# Side-chain swaps in a minibinder against a DUF1318 domain-containing protein

The target is a DUF1318 domain-containing protein from Candidatus Omnitrophica bacterium ADurb.Bin292.

Target sequence: MKRFVMFMTALFTFLTLAYPAAFAGKYDLKSITPEVNRALKGRQARYAQLQDMKRSGLVGENNKGFTASLKGDPAAETIVAAENRDRRVIYQALVDQNSLGPSGMMDVQRVFAEVQREKAAPGEKIQGPSGSWETK

Starting binder: FEEILHYVTENTEEPEPPEELAKKVLKRAKELGIEISEAVIDEIIEIVMGILLLRKMHEEREKKGGKQ

The predicted pose of the binder on its target:
Amino acid sequence: MKRFVMFMTALFTFLTLAYPAAFAGKYDLKSITPEVNRALKGRQARYAQLQDMKRSGLVGENNKGFTASLKGDPAAETIVAAENRDRRVIYQALVDQNSLGPSGMMDVQRVFAEVQREKAAPGEKIQGPSGSWETK
Amino acid sequence: FEEILHYVTENTEEPEPPEELAKKVLKRAKELGIEISEAVIDEIIEIVMGILLLRKMHEEREKKGGKQ
């Protein structure tokens, strides 16, 4: 009973919003699983520390969508490891939930590297697509 | 989190600058009567931007493969 009602509701709603949602806009973070939620929460909890370390040049954004410890600071290395573990969970969820295939992780990583470069505040360290480190 | 993420994603057809997305996120949070932190706002914006760029990349590959 619940399974049939849930499927019928989802299919009906999906069909009534048909063309663009069904074909062009399917990629999404479709489910916030417990693992994804835990990763999101971890990133939220360290946000302020990470921003401080980016402002000071201890941490930068590499061209694969991950943080990098730039000056060997032990606290920065700990933060970078935790952040990248959580980012990987989110990236993998996008790959899995959207069936992006064997090259999907590379596509996701490249896209999120570009997002981080666009979002970076002036003075932060970012790695361009060529692999060159630059100051925004 | 999930409600605002999906709302902003569905109401943004093309990639937008972070500041424009922030306005949409805050507007939706206000409509729902909830407070969200800067960390949550930033995380939603990042994910929306990533999703929209992934969609654009896919669309361009479809044009190459499905042109006609």

All structures and outcomes here are computed, and none comes from a binding measurement.

## Pro18 to Tyr, Ile47 to Leu

This variant versus the parent, the best design so far: predicted to be equivalent. In binder helix 2, Tyr18 rests against target Lys119 as proline does. In helix 3, Leu47 keeps target Leu29 and also reaches Phe112, with no evident benefit. The starting design remains the parent, and swaps carry forward only where stated.

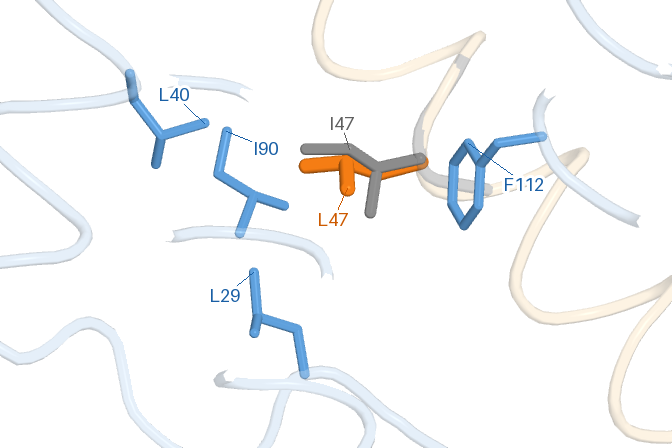
Ile47 to Leu near target Leu29 and Phe112, with the old side chain gray, the new one orange and target residues blue. Only one of the repeated predictions is pictured each time, with dashes for its possible hydrogen bonds; the description keeps to bonds found in a majority of the models.

## Ile45 to Tyr, Met49 to Trp

Put simply, these helix 3 swaps are predicted to loosen binding. Tyr45 gains contact with target Lys119, and Trp49 covers the same Val115, Glu118 and Lys119 as methionine. Binder Ile47, however, loses target Leu29, so the bulky rings may disturb how the helix sits.

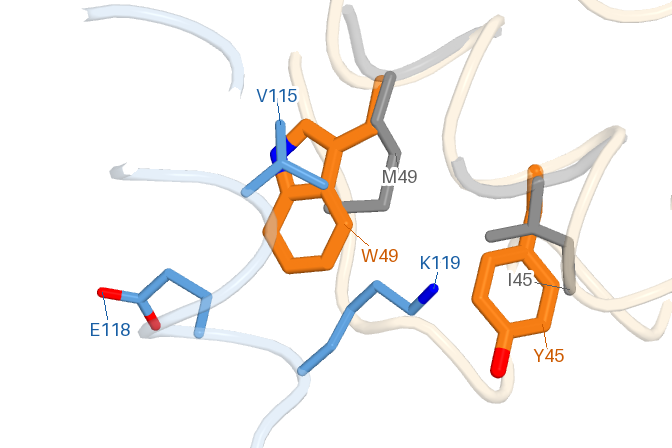
Met49 to Trp and Ile45 to Tyr beside target Val115, Glu118 and Lys119.

## Leu54 to Asn, Arg55 to Lys

Against the parent, this variant loses heavily on predicted affinity. Leu54 lies on target Val108 and Val111, whereas polar Asn54 trades Val108 for Tyr27. Lys55 only grazes Tyr27, without arginine's hydrogen bond to its backbone. Either loss could matter.

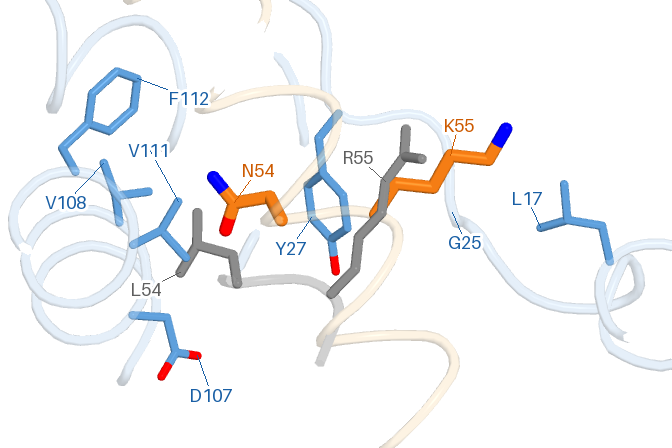
Leu54 to Asn and Arg55 to Lys near target Tyr27, Val108 and Val111.

## Leu5 to Val, Pro17 to Phe, Leu54 to Val

These swaps versus the parent: much weaker in prediction. In helix 1, Val5 loses target Leu29, while Val54 exchanges target Val108 for Tyr27. Loop position 17 makes no lasting contact either way. Shortening two leucines probably leaves hydrophobic surface poorly covered.

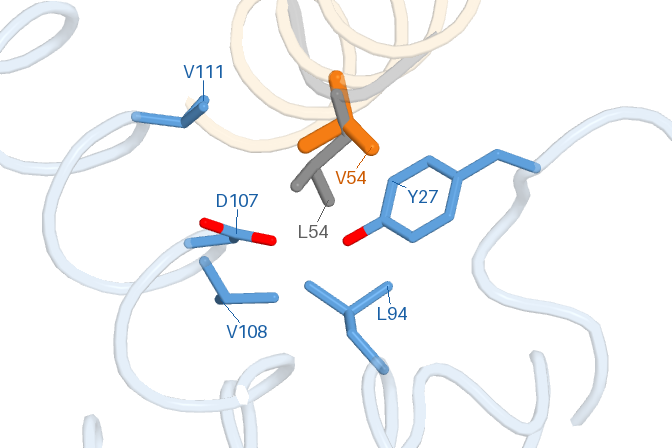
Leu54 to Val near target Tyr27, Val108 and Val111.

## Leu53 to Ile, Arg55 to Lys

This pair is expected to make the binder hold less tightly. Ile53 keeps target Val111 but loses Glu114, and Lys55 touches Tyr27 without bonding to its backbone. The binder also shifts, and its His6 loses a hydrogen bond to the backbone of target Leu29.

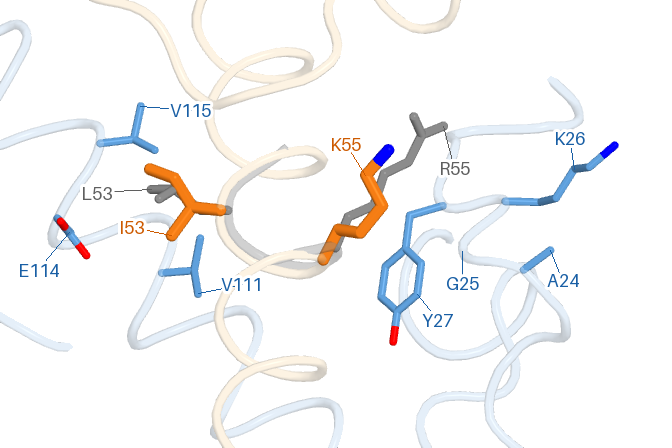
Arg55 to Lys and Leu53 to Ile with target Tyr27, Val111 and Glu114.

## Gly50 to Trp, Leu54 to Tyr

The doubly aromatic variant loses to the parent on computed affinity. Where glycine hardly meets the target, Trp50 reaches Leu94, Val108, Val111 and Phe112. Tyr54 gives up target Val108 and adds Tyr27, Leu100 and Asp107, while binder Met57 loses Asp107. The extra contact may come at the price of crowding.

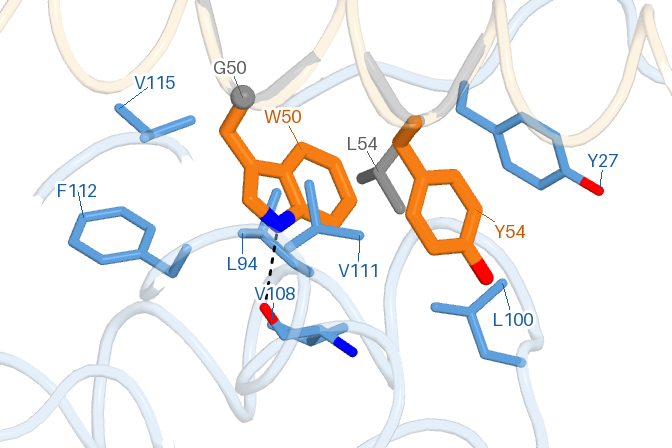
Leu54 to Tyr and Gly50 to Trp near target Tyr27, Val108 and Phe112, with the old binder overlaid on the new pose.

## Ala39 to Met, Glu43 to Asn, Glu46 to Ile

This trio versus the parent: weaker, as modelled. Met39 retains target Gln44 and Tyr47, but Asn43 loses the hydrogen bond to Gln44 and most contact with Leu40. Ile46 cannot form glutamate's salt bridges to target Arg43 and Lys119 or its hydrogen bond to Gln116. Removing both acids may poorly suit this basic patch.

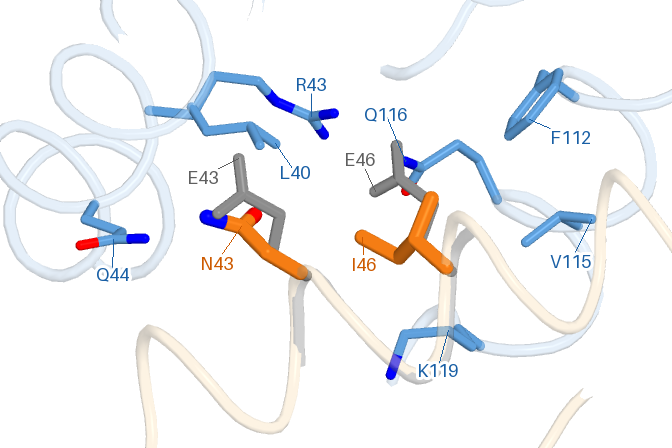
Glu46 to Ile and Glu43 to Asn near target Arg43, Gln44 and Lys119.

## Asp42 to Trp, Ile51 to Val

In short, the predicted grip loosens. Trp42 still touches target Tyr47 and Lys119 but loses the salt bridge and hydrogen bond to that lysine. Val51 keeps target Asp28, making position 42 the likelier cause.

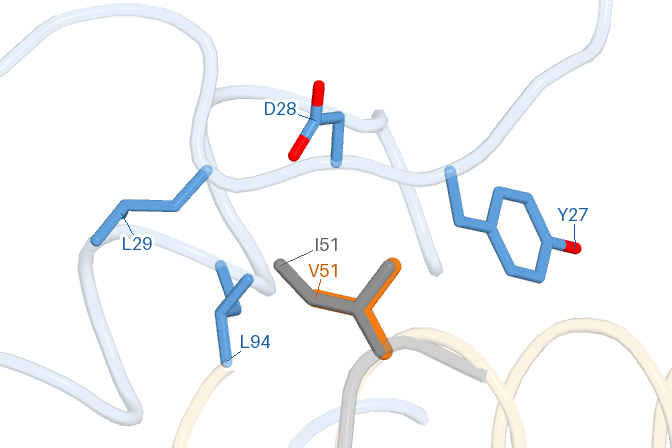
Ile51 to Val beside target Asp28 and Leu29.

## Tyr7 to His, Ala22 to Glu, Val40 to Thr

Against the parent, this variant wins on predicted affinity and becomes the new parent. Thr40, similar in shape to valine, turns simple contact with target Gln44 into a hydrogen bond. Positions 7 and 22 stay off the target. Binder Glu43 gains a salt bridge to target Arg43 and binder Pro18 reaches target Glu118, while binder Glu46 loses its bridge to Lys119. The new hydroxyl plausibly helps, but its effect is not isolated.

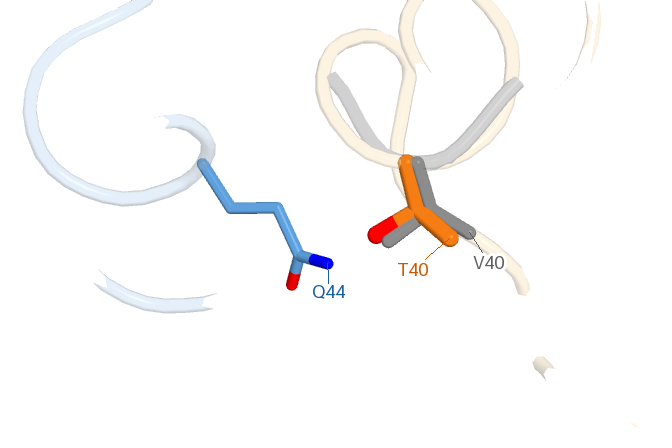
Val40 to Thr beside target Gln44.

## Asp42 to Glu, Ile45 to Pro, Glu46 to Pro

These swaps versus the new parent: far weaker in prediction. Glu42 preserves the bridge to target Lys119, but Pro46 touches only that lysine, losing Arg43, Phe112, Val115 and Gln116. Proline has no backbone NH, so two in succession probably distort helix 3.

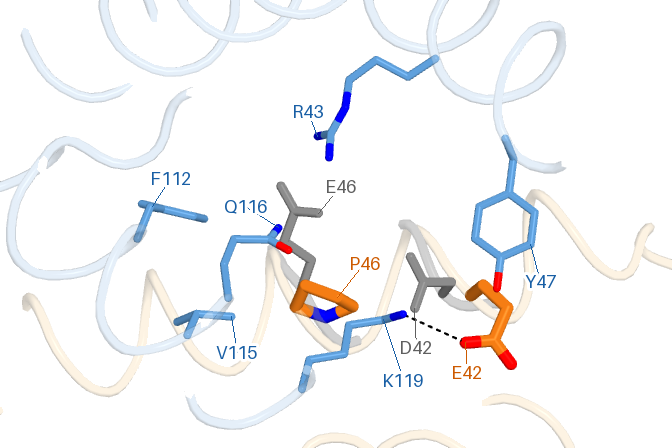
Glu46 to Pro and Asp42 to Glu near target Arg43, Tyr47 and Lys119.

## Pro17 to Leu, Pro18 to Ser

Replacing these prolines is predicted to reduce binding. Leu17 takes over target Glu118 and Lys119, which Ser18 no longer touches. Farther away, binder His6 loses its bond to target Leu29, and binder Leu54 loses target Val111. The prolines may help by stiffening the start of helix 2.

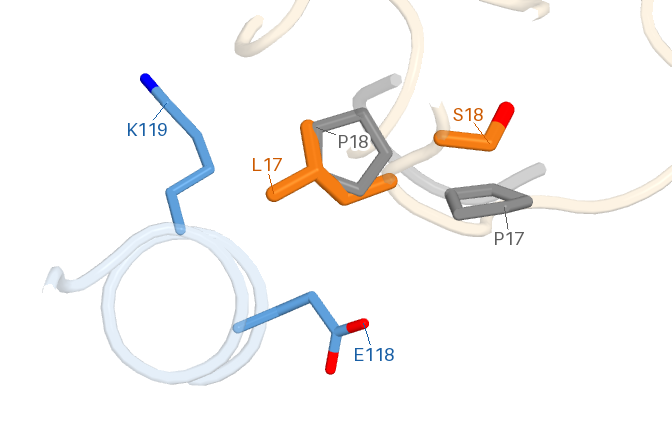
Pro17 to Leu and Pro18 to Ser near target Glu118 and Lys119.

## Glu43 to Asp, Ile51 to Tyr, Leu54 to Tyr

This variant trails the parent widely on computed affinity. Asp43 keeps all of glutamate's contacts. Both tyrosines press against target Tyr27, Tyr54 loses target Val108, and binder Arg55 loses Tyr27 altogether. The rings seem to displace the arginine from this loop.

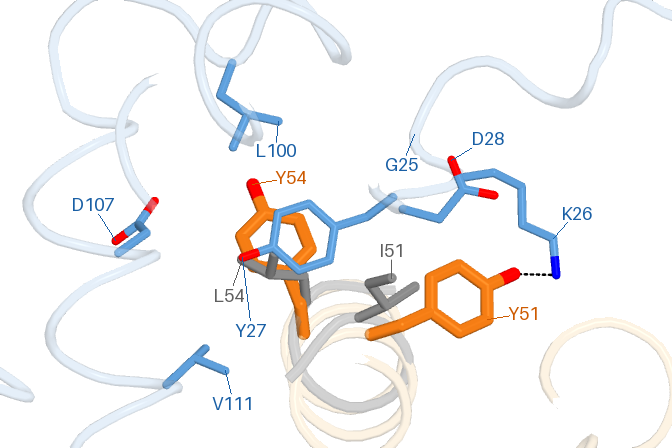
Leu54 to Tyr and Ile51 to Tyr near target Tyr27, Asp28 and Val111.

## Val48 to Ala, Glu59 to Arg

This pair versus the parent: predicted to be stronger, so it is carried forward. Neither helix 3 position holds the target before or after. Yet target Asp28 gains a hydrogen bond from binder Thr9 and a salt bridge from binder Arg55. The effect appears indirect, perhaps through helix packing or overall charge.

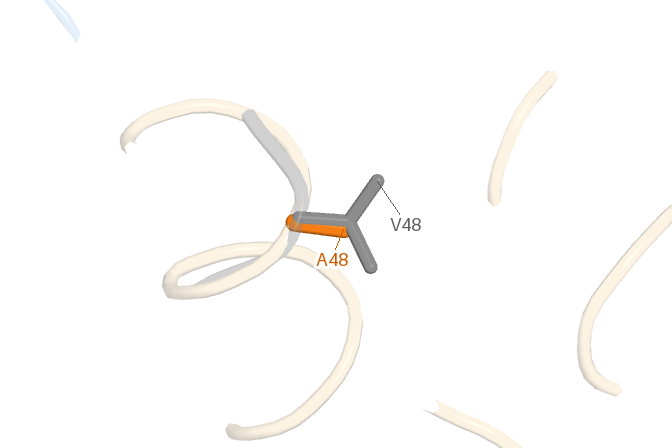
Val48 to Ala, with no target residue near enough to draw.

## Asp42 to Ser, Glu46 to His, Ile51 to Val

Put simply, this binder is expected to stick less tightly than its parent. Ser42 loses the bridge to target Lys119, and His46 replaces the bridge to target Arg43 with a hydrogen bond while leaving Phe112 and Val115. Val51 loses target Leu94. Both charge pairing and hydrophobic cover could contribute.

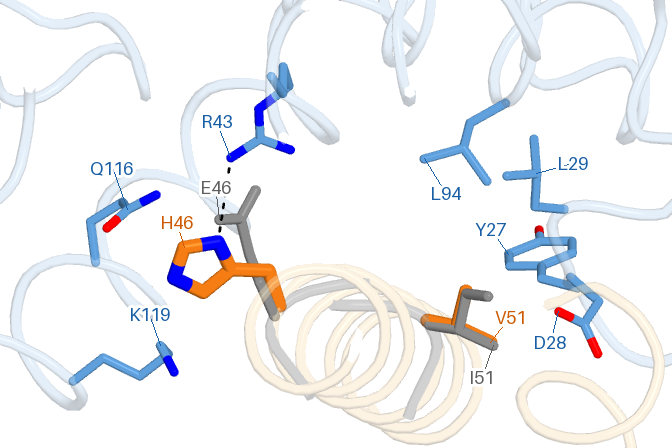
Glu46 to His and Ile51 to Val with target Asp28, Arg43, Leu94 and Lys119.

## Thr9 to Tyr, Ile51 to Trp, Leu54 to Ile

Against the parent, this variant loses by a wide predicted margin. Tyr9 still bonds to target Asp28, and Ile54 keeps both target valines and adds Leu100. Trp51 leaves target Asp28 for Leu29 and Asn98, while binder Arg55 loses its bond to the Tyr27 backbone. Bulk at position 51 may again unsettle the loop.

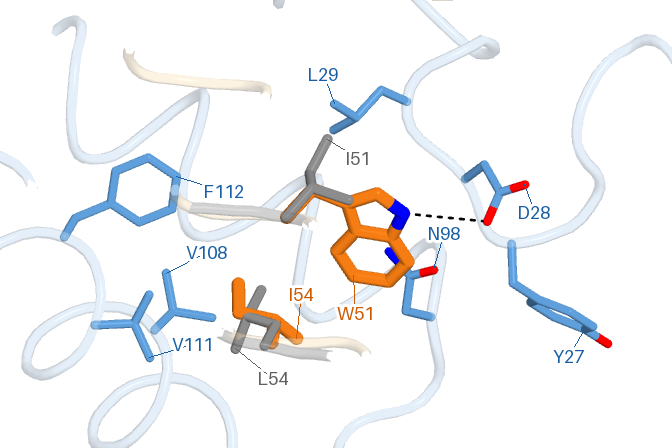
Ile51 to Trp and Leu54 to Ile near target Asp28, Leu29, Asn98 and Val108.

## Glu2 to Leu, Ala39 to Gly, Glu46 to Met

These swaps versus the parent: weaker, as computed. Leu2 adds target Leu29 and Ser31 to its Ile32 contact. Met46 keeps the packing but drops the polar bonds to target Arg43 and Gln116. Gly39 nearly loses target Gln44 and Tyr47, and binder Glu38 stops bonding to that tyrosine. Glycine may also loosen the helix.

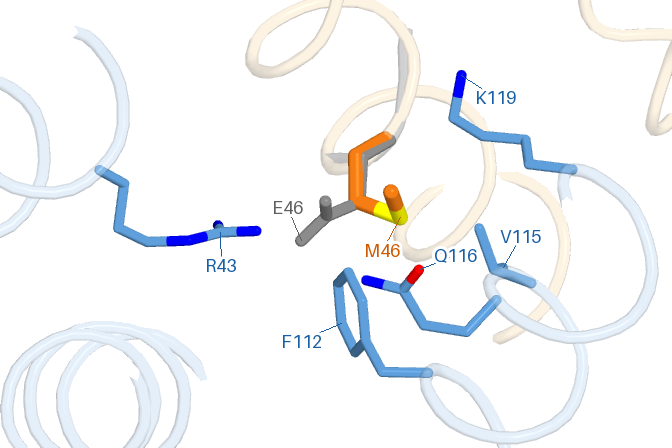
Glu46 to Met among target Arg43, Phe112, Gln116 and Lys119.

## Glu2 to Gln, Glu46 to Ala, Glu62 to Met

This variant is predicted to stick about as tightly as the parent, which is retained. Gln2 keeps target Ile32, and position 62 remains off the target. Ala46 touches only target Lys119, and binder Thr9 loses its bond to target Asp28. The contacts do not explain the tie, but it suggests that Glu46 is dispensable and cannot alone account for the earlier losses.

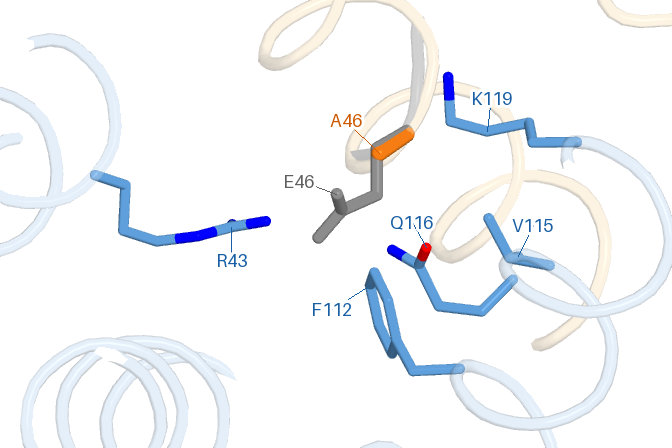
Glu46 to Ala near target Arg43, Gln116 and Lys119.

## The final design

The best design combines Tyr7 to His, Ala22 to Glu, Val40 to Thr, Val48 to Ala and Glu59 to Arg. It is predicted to bind far better than the start, with a confidently modelled interface.

Final binder: FEEILHHVTENTEEPEPPEELEKKVLKRAKELGIEISEATIDEIIEIAMGILLLRKMHREREKKGGKQ

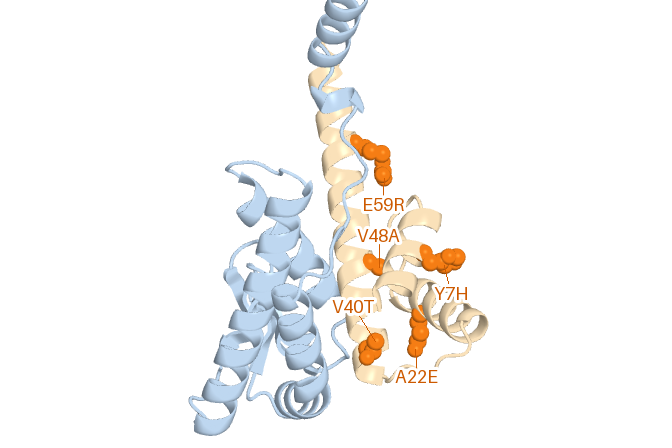
The final complex, with the target pale blue, the binder pale orange and side chains that differ from the start as orange spheres.

## What this target wants from a binder

Helix 3 carries most of the interface, although no swap was tested alone. The predictions favor Leu54 on target Val108 and Val111, since every variant replacing it does worse. They also favor Arg55 against the target's Tyr27 backbone and Asp28, with moderately sized aliphatic side chains at binder positions 5, 49, 51 and 53.

Along target Arg43, Gln44, Tyr47 and Lys119, the favored binder has acids at 42 and 43, alanine at 39 and threonine at 40. Position 46 appears to accept glutamate or alanine.

The predictions argue against lysine at 55, large rings at 49 to 51 or 54, prolines within helix 3, and removing both Pro17 and Pro18.